User: The target is a DUF4258 domain-containing protein from Bacillota: MLFDIDDIRRALQEDNIQWSGHVLTRMQQREIKVKDVIKCVLSGEIIEYYSSDYPFPSCLIAGRCDNDKVLHVVCSLGEGNVWMITAYYPNTNEWLEDFKTRRR

The starting antibody Fv is: VH: QVQLVQSGAEVKETGESLNISCKVSGNIYFFDSTSWVRQMPGNGLEWMGRIFIHLGKSNYRPSFQGHVTISADKSTSTAYLQWRSLKASDTAMYYCARSDSTGDNPGAFDNALHIWGQGTMVTVSS VL: EIVMTQSPLTLPVTPGAPASISCRSSQSLVRYDGDNYLDWYLQKPGQSPQLLIYLASNRASGVPDRFSGSGSGTDFTLKISRVEAEDVGVYYCMQTLQSFDFGQGTRLEIK

Structure prediction before any mutation:
């Protein structure tokens, strides 16, 4: 693997996290708070890697936020930073009930 | 305001080198990319490749890999499209266009080409 | 490389009538959170291209609401509810997942 969850958490603890206005706008539209994303990263696990993403490889993290909901967070790790790409609540149309396994 | 200003039209001969430019004014963030798009006479649009100016990283459509070089100067916020040896088939209009990852516009996740330059016409005679 | 196929290639339209342009991709354009990475661009005669629609259905800033995008997966549609003379030009779809690919273009003409 290119990196693991501890690499992401280390960058987060060092305040090397970057947010775009786009990701913050999408989070607001989806009623996702910064604290929910942080909780997801700190308590969740990487369930997919996107090694071909450019300019840096990215991954999908699944974790719990407030109200015991599962949140999906996509971020990348590059040049000493964690780059927040997107966050959303997964649905059962695309994911099994564990929200970690894609439906076929 | 973010603007893209391209260098002027070029008339060249086969075998000559060429470097055309696209100057970006305004803020540029790490995930802002600048693309080059070719339009041959009477034809549609072709994406050639892009550069993330702040990162110095570029990638290309495979058919253009090795035929052109996309580079940038961070200090002047300028992207370049460069040929070592022009062919007659390089006669085309070349546009630069960029994504916009600021909070004022859709971010890196849409990848869309929100802002376009005015175009640079390149004519290559045999 | 993802093949992008537009239809029709030429679309003559009476002023005030609706218009519809189809774009099909050789593979799904759905990514991360279910977004479809498909844009629509317009190139008016003698002008640079301009973005109309991004992520299949979002209108770019300043684009009139008579333009709308829809579709998902591999099939996408651009609609113009009432065509105006200023809408003349060539319309392109483009996939934006990776190594971007344009469709071949649809020329909209006033008849």
């Amino acid at each position: 693997m290119l990196f693991d969850i501890d690499d992401i958490r280390r960058a987060l603890q060092e305040d090397n996290i970057q947010w775009s206005g786009h990701v913050l706008t999408r989070m607001q539209q989806r009623e996702i708070k910064v604290k929910d994303v942080i909780k997801c990263v700190l308590s969740g696990e990487i369930i997919e890697y996107y090694s071909s993403d450019y300019p840096f490889p990215s991954c999908l993290i699944a974790g719990r936020c407030d109200n015991d909901k599962v949140l999906h967070v996509v971020c990348s790790l590059g040049e000493g930073n964690v780059w927040m790409i997107t966050a959303y609540y997964p649905n059962t149309n695309e994911w099994l009930e564990d929200f970690k396994t894609r439906r076929r | 305001q973010v603007q893209l200003v391209q260098s002027g039209a070029e008339v060249k001969e086969t075998g000559e080198s060429l470097n055309i430019s696209c100057k970006v004014s305004g803020n540029i963030y790490f995930f802002d990319s600048t693309s080059w798009v070719r339009q041959m006479p009477g034809n549609g649009l072709e994406w050639m490749g892009r550069i993330f100016i702040h990162l110095g990283k570029s990638n290309y459509r495979p058919s253009f890999q090795g035929h052109v070089t996309i580079s940038a100067d961070k200090s002047t916020s300028t992207a370049y499209l460069q040929w070592r040896s022009l062919k007659a088939s390089d006669t085309a209009m070349y546009y630069c266009a960029r994504s916009d990852s600021t909070g004022d516009n859709p971010g890196a996740f849409d990848n869309a080409l929100h802002i376009w330059g005015q175009g640079t016409m390149v004519t290559v005679s045999s | 490389e993802i093949v992008m196929t537009q239809s029709p290639l030429t679309l003559p339209v009476t002023p005030g009538a609706p218009a519809s342009i189809s774009c099909r991709s050789s593979q799904s354009l759905v990514r991360y959170d279910g977004d479809n990475y498909l844009d629509w661009y317009l190139q008016k005669p003698g002008q640079s291209p301009q973005l109309l629609i991004y992520l299949a259905s979002n209108r770019a800033s300043g684009v009139p609401d008579r333009f709308s995008g829809s579709g998902s997966g591999t099939d996408f549609t651009l609609k113009i509810s009432r065509v105006e003379a200023e809408d003349v030009g060539v319309y392109y779809c483009m996939q934006t997942l990776q190594s971007f690919d344009f469709g071949q273009g649809t020329r909209l003409e006033i008849k």

How does it sit?

Model: The structures are model-generated, and all binding effects are predicted from them rather than measured. Numbering is sequential along each chain; residues without VH or VL are the target's.

VH Phe30 and Phe31 in CDR-H1 lie against Trp83, while CDR-H2 covers the loop of Tyr54, Pro55 and Phe56. In CDR-H3, VH Phe109 rests on His22, Ile85 and Thr86. From CDR-L1, VL Arg31 and Tyr32 engage Asp53.

User: What do VH Ser58Val, Asn59Pro and Gly107Glu do?

Model: They are predicted to weaken binding. VH Ser58 and Asn59 normally meet Tyr54, and VH Gly107 grazes His22. No reliable placement emerges for this design, so the cause is unclear.

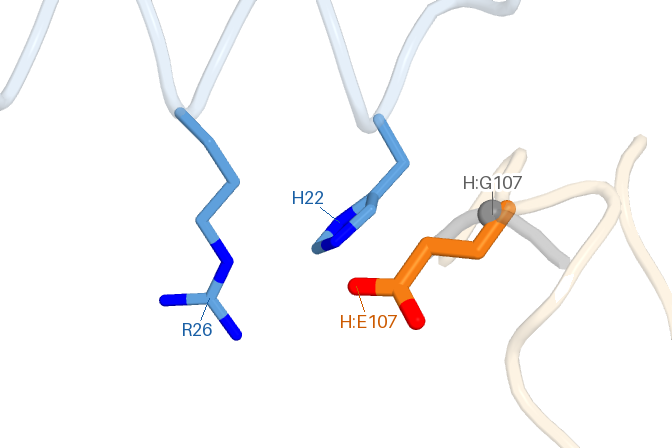
VH Gly107Glu with His22 and Arg26, showing the old side chain in gray, the new in orange and target residues in blue. These views use one predicted model apiece and draw its polar contacts as dashes; only those that persist from model to model count as bonds in the text.

User: And VH Phe52Tyr, Asp104Asn and Phe109Asp?

Model: Predicted affinity increases, making this the parent sequence. VH Tyr52 stays against Tyr54 and Pro55, and VH Asn104 brushes Ser20 and His22. VH Asp109 keeps His22 but gives up Ile85 and Thr86. VL Asp33 now meets Thr86, and VL Asp35 forms a salt bridge with Arg26. Acidic groups may suit this arginine-bearing helix, though no edit is isolated.

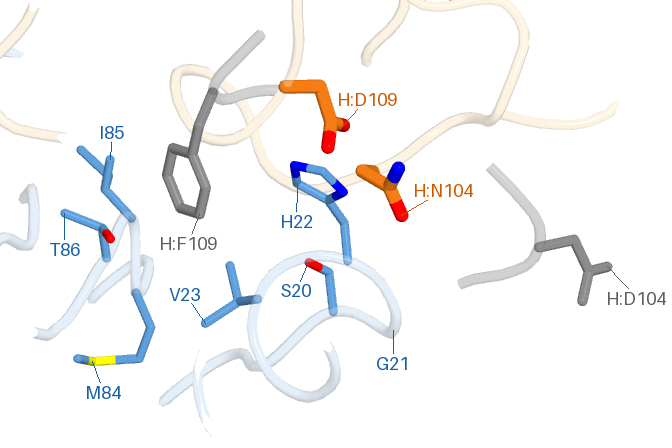
VH Phe109Asp and Asp104Asn with Ser20, His22, Ile85 and Thr86.

User: What about VH Asp109Glu with VL Asp33Asn?

Model: Predicted affinity is essentially unchanged, so the parent sequence stays. The binder shifts, and the longer VH Glu109 forms salt bridges with Arg26 and Arg30. Neutral VL Asn33 leaves those arginines for Tyr88, and VL Asp35 loses its bridge. The exchanges may cancel.

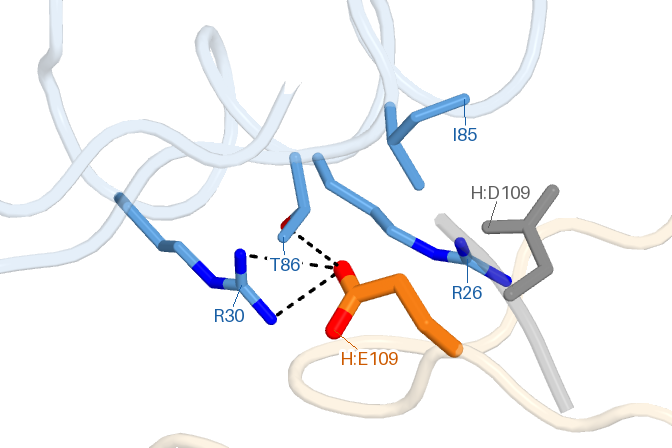
VH Asp109Glu with Arg26, Arg30 and Thr86, the old binder overlaid on the new pose.

User: VH Arg50Val and Asn104His, plus VL Asp33Trp?

Model: A large predicted loss follows. The two original VH residues touch the target only lightly, whereas VL Asp33 pairs with Arg26. Tryptophan cannot supply that charge, but without a dependable pose the explanation stays open.

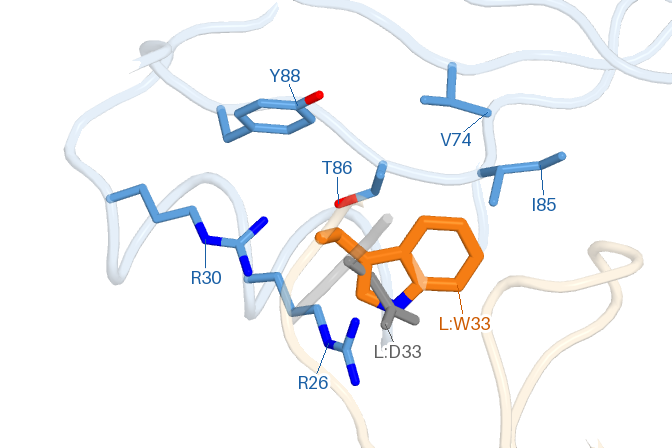
VL Asp33Trp with Arg26, Arg30, Thr86 and Tyr88.

User: How about VH Arg50Asp and Ser58Arg?

Model: These are expected to hurt badly. In the parent sequence, VH Arg50 skims Tyr54 and VH Ser58 makes a backbone hydrogen bond to it. Changing charges here might disturb CDR-H2, though the new arrangement is too uncertain to tell.

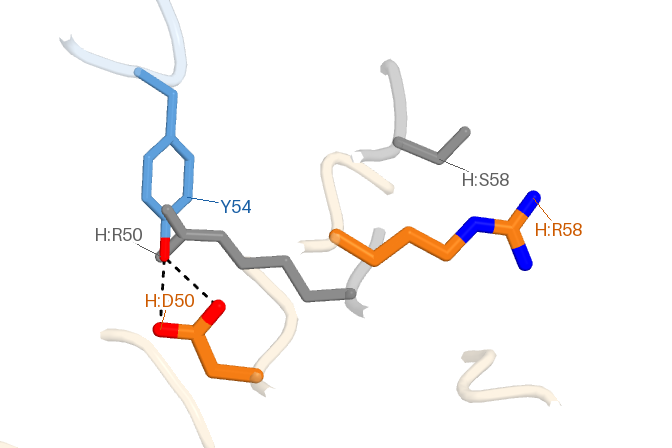
VH Ser58Arg and Arg50Asp with Tyr54.

User: What happens with VH Phe31Met, Leu55Phe and Ser101Gln?

Model: The predicted effect is positive, and this becomes the parent sequence. As the binder repositions, flexible VH Met31 spans Pro55, Phe56 and Trp83, where phenylalanine meets only Trp83 in the preceding design. VH Phe55 adds Trp83 to leucine's contacts with Pro55, Phe56 and Glu79. VH Gln101, unlike serine, lies on His22 and bonds backbone to backbone with Gly21. VH Tyr29 also reaches Ser20 and Trp83. Fuller coverage of the hydrophobic patch plausibly contributes.

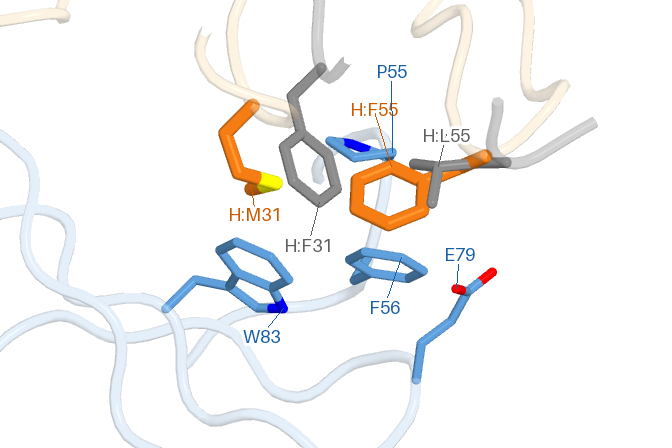
VH Leu55Phe and Phe31Met with Pro55, Phe56, Glu79 and Trp83.

User: And VH Ile28Leu, Thr102Gly and Gly103Gln?

Model: Predicted affinity decreases sharply. These positions make little contact before or after, yet the pose moves: VH Tyr29 loses Trp83, VH Met31 loses Phe56, and VH Lys57 loses its hydrogen bond to the Pro55 backbone. Relocating a glycine may reshape CDR-H3.

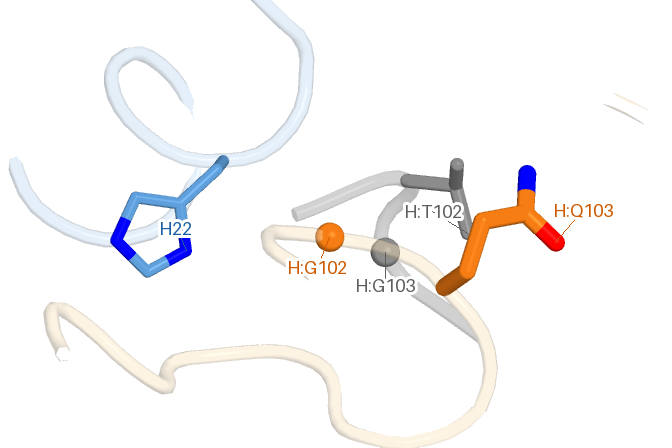
VH Thr102Gly and Gly103Gln with His22, the old binder overlaid on the new pose.

User: VH Phe55Leu, Asp109Ala and Asp110Glu?

Model: The predicted effect is negative. VH Leu55 no longer reaches Trp83, and VH Ala109 forfeits aspartate's salt bridge with Arg26. VH Glu110, like its predecessor, only grazes His22. Either lost contact could matter.

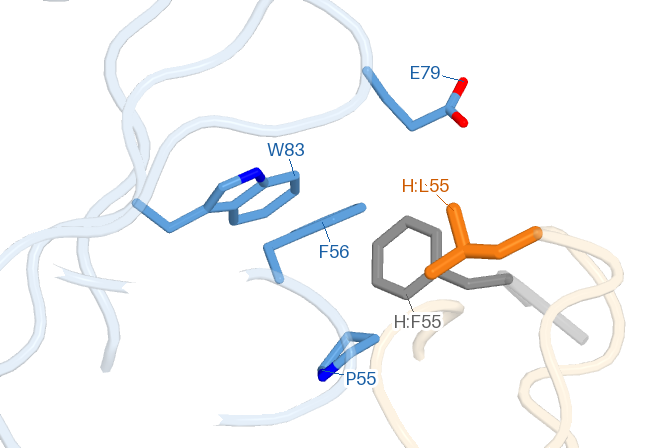
VH Phe55Leu with Pro55, Phe56, Glu79 and Trp83.

User: What if VH Met31Phe, Tyr52Phe and Phe55Leu come together?

Model: They are predicted to weaken binding greatly. VH Phe31 trades Phe56 for Ile85, and VH Leu55 keeps Trp83 here but loses Glu79. VH Phe52 packs as tyrosine does. VH Tyr29 leaves Ser20 and Trp83, and the VH Lys57 hydrogen bond goes, suggesting a poorer fit across both loops.

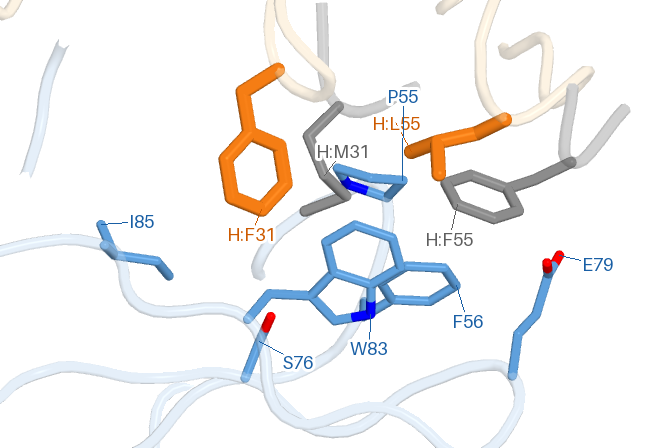
VH Phe55Leu and Met31Phe with Pro55, Phe56, Trp83 and Ile85.

User: How do VH Ser58Asn, Pro106Phe and Gly107Thr fare?

Model: The predicted loss is large. VH Asn58 retains the backbone bond to Tyr54. VH Pro106 and Gly107 lightly touch Thr25; afterward, VH Phe106 sits on Ser20 and Gly21, and VH Thr107 has no lasting contact. VH Tyr29 loses Ser20 and Trp83, perhaps crowded by the new ring.

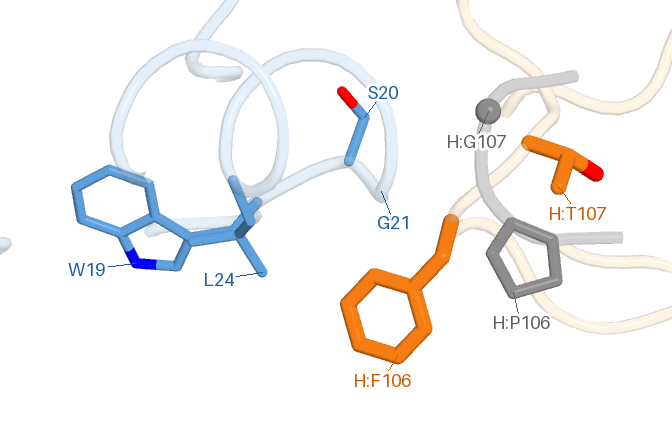
VH Pro106Phe and Gly107Thr with Trp19, Ser20 and Gly21, the old binder overlaid on the new pose.

User: And VH Tyr52Phe, Asp100Val and Gln101Thr?

Model: The predicted effect is strongly negative. VH Phe52 still meets Tyr54 and Pro55, and VH position 100 remains out of contact. The shorter, branched VH Thr101 loses Gly21 and His22, which may release an anchor: the binder shifts, and VH Tyr29 again leaves Ser20 and Trp83.

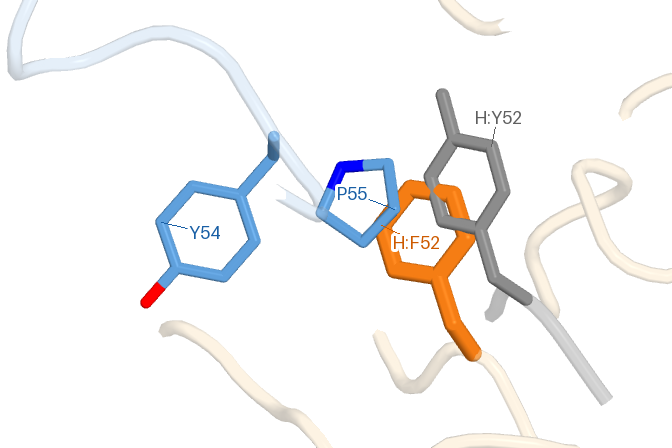
VH Tyr52Phe with Tyr54 and Pro55.

User: What about VH Pro106Gln with VL Tyr32Met and Asp35Trp?

Model: This design is expected to hurt affinity considerably. VL Tyr32 lies across Tyr50, Val74, Thr86 and Tyr88; methionine keeps only Tyr50 of these, moving toward Glu48 and Arg104. VL Trp35 loses aspartate's salt bridge with Arg30. In the shifted pose VH Gln106 reaches Tyr88 and Glu94, apparently without compensating.

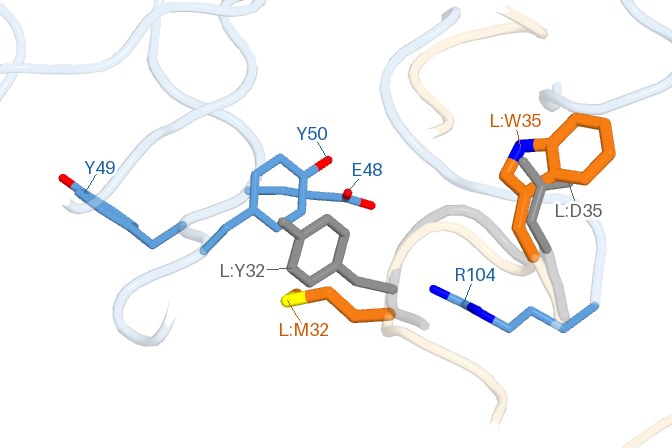
VL Tyr32Met and Asp35Trp with Glu48, Tyr50 and Arg104, the old binder overlaid on the new pose.

User: VH Phe30Pro and Ala112Ser?

Model: There is a predicted gain, and both enter the parent sequence. VH Pro30 keeps phenylalanine's contact with Trp83, while VH position 112 stays off the target. VH Tyr29 adds Trp19, and VH Asp110 hydrogen-bonds to His22. Proline may steady CDR-H1, though either edit could be responsible.

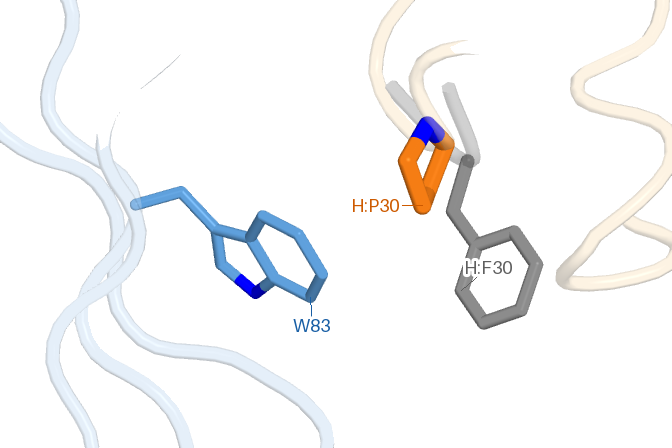
VH Phe30Pro with Trp83.

User: And VH Tyr29Gln, Pro30Thr and Asp109Gly?

Model: Predicted affinity decreases. VH Tyr29 packs against Trp19, Ser20 and Trp83 and hydrogen-bonds to the Ser20 backbone; glutamine merely brushes Ser20 and Gly21. VH Thr30 keeps Trp83, and VH position 109 is marginal either way. Losing the aromatic ring is a plausible cause.

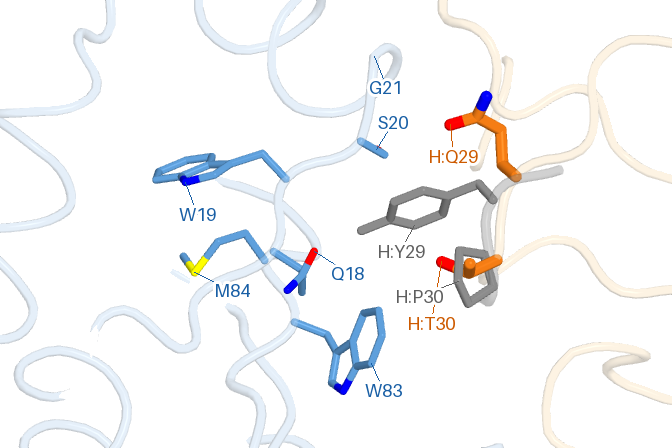
VH Tyr29Gln and Pro30Thr with Trp19, Ser20, Gly21 and Trp83.

User: Which design is best overall?

Model: The one carrying VH Phe30Pro, Phe31Met, Phe52Tyr, Leu55Phe, Ser101Gln, Asp104Asn, Phe109Asp and Ala112Ser, with VL unchanged: VH: QVQLVQSGAEVKETGESLNISCKVSGNIYPMDSTSWVRQMPGNGLEWMGRIYIHFGKSNYRPSFQGHVTISADKSTSTAYLQWRSLKASDTAMYYCARSDQTGNNPGADDNSLHIWGQGTMVTVSS VL: EIVMTQSPLTLPVTPGAPASISCRSSQSLVRYDGDNYLDWYLQKPGQSPQLLIYLASNRASGVPDRFSGSGSGTDFTLKISRVEAEDVGVYYCMQTLQSFDFGQGTRLEIK

Its predicted binding is far stronger than the start's, with moderate confidence in the interface.

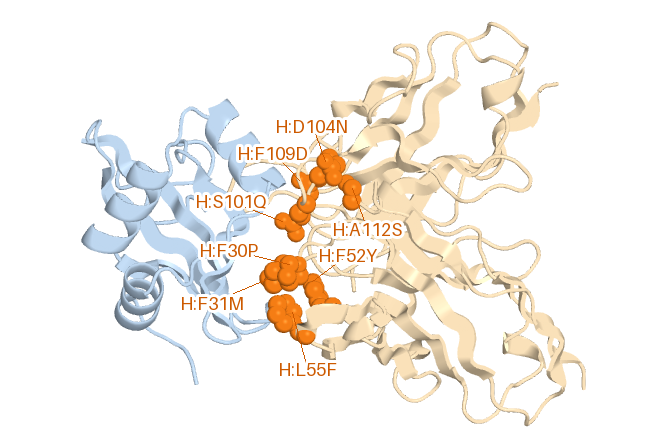
The final complex, with the target pale blue, the binder pale orange and side chains differing from the start as orange spheres.

User: What does this target want from a binder?

Model: The predictions favor hydrophobic cover over Pro55, Phe56 and Trp83, supplied by VH Pro30, Met31 and Phe55. They favor tyrosines that both pack and hydrogen-bond: VH Tyr29 at Ser20, VH Tyr52 at Tyr54, and VL Tyr32 at Tyr88. VH Lys57 and Ser58 add bonds along the Tyr54–Pro55 loop, and polar VH Gln101 and Asp110 suit the helix at Gly21 and His22.

Acidic residues near Arg26 and Arg30 look compatible, but new salt bridges bring no assured gain. The predictions argue against replacing those tyrosines, shrinking VH Phe55, putting tryptophan at VL 33 or 35, or disturbing CDR-H3's glycines and proline. Because the edits come in groups, each single-position preference remains an inference.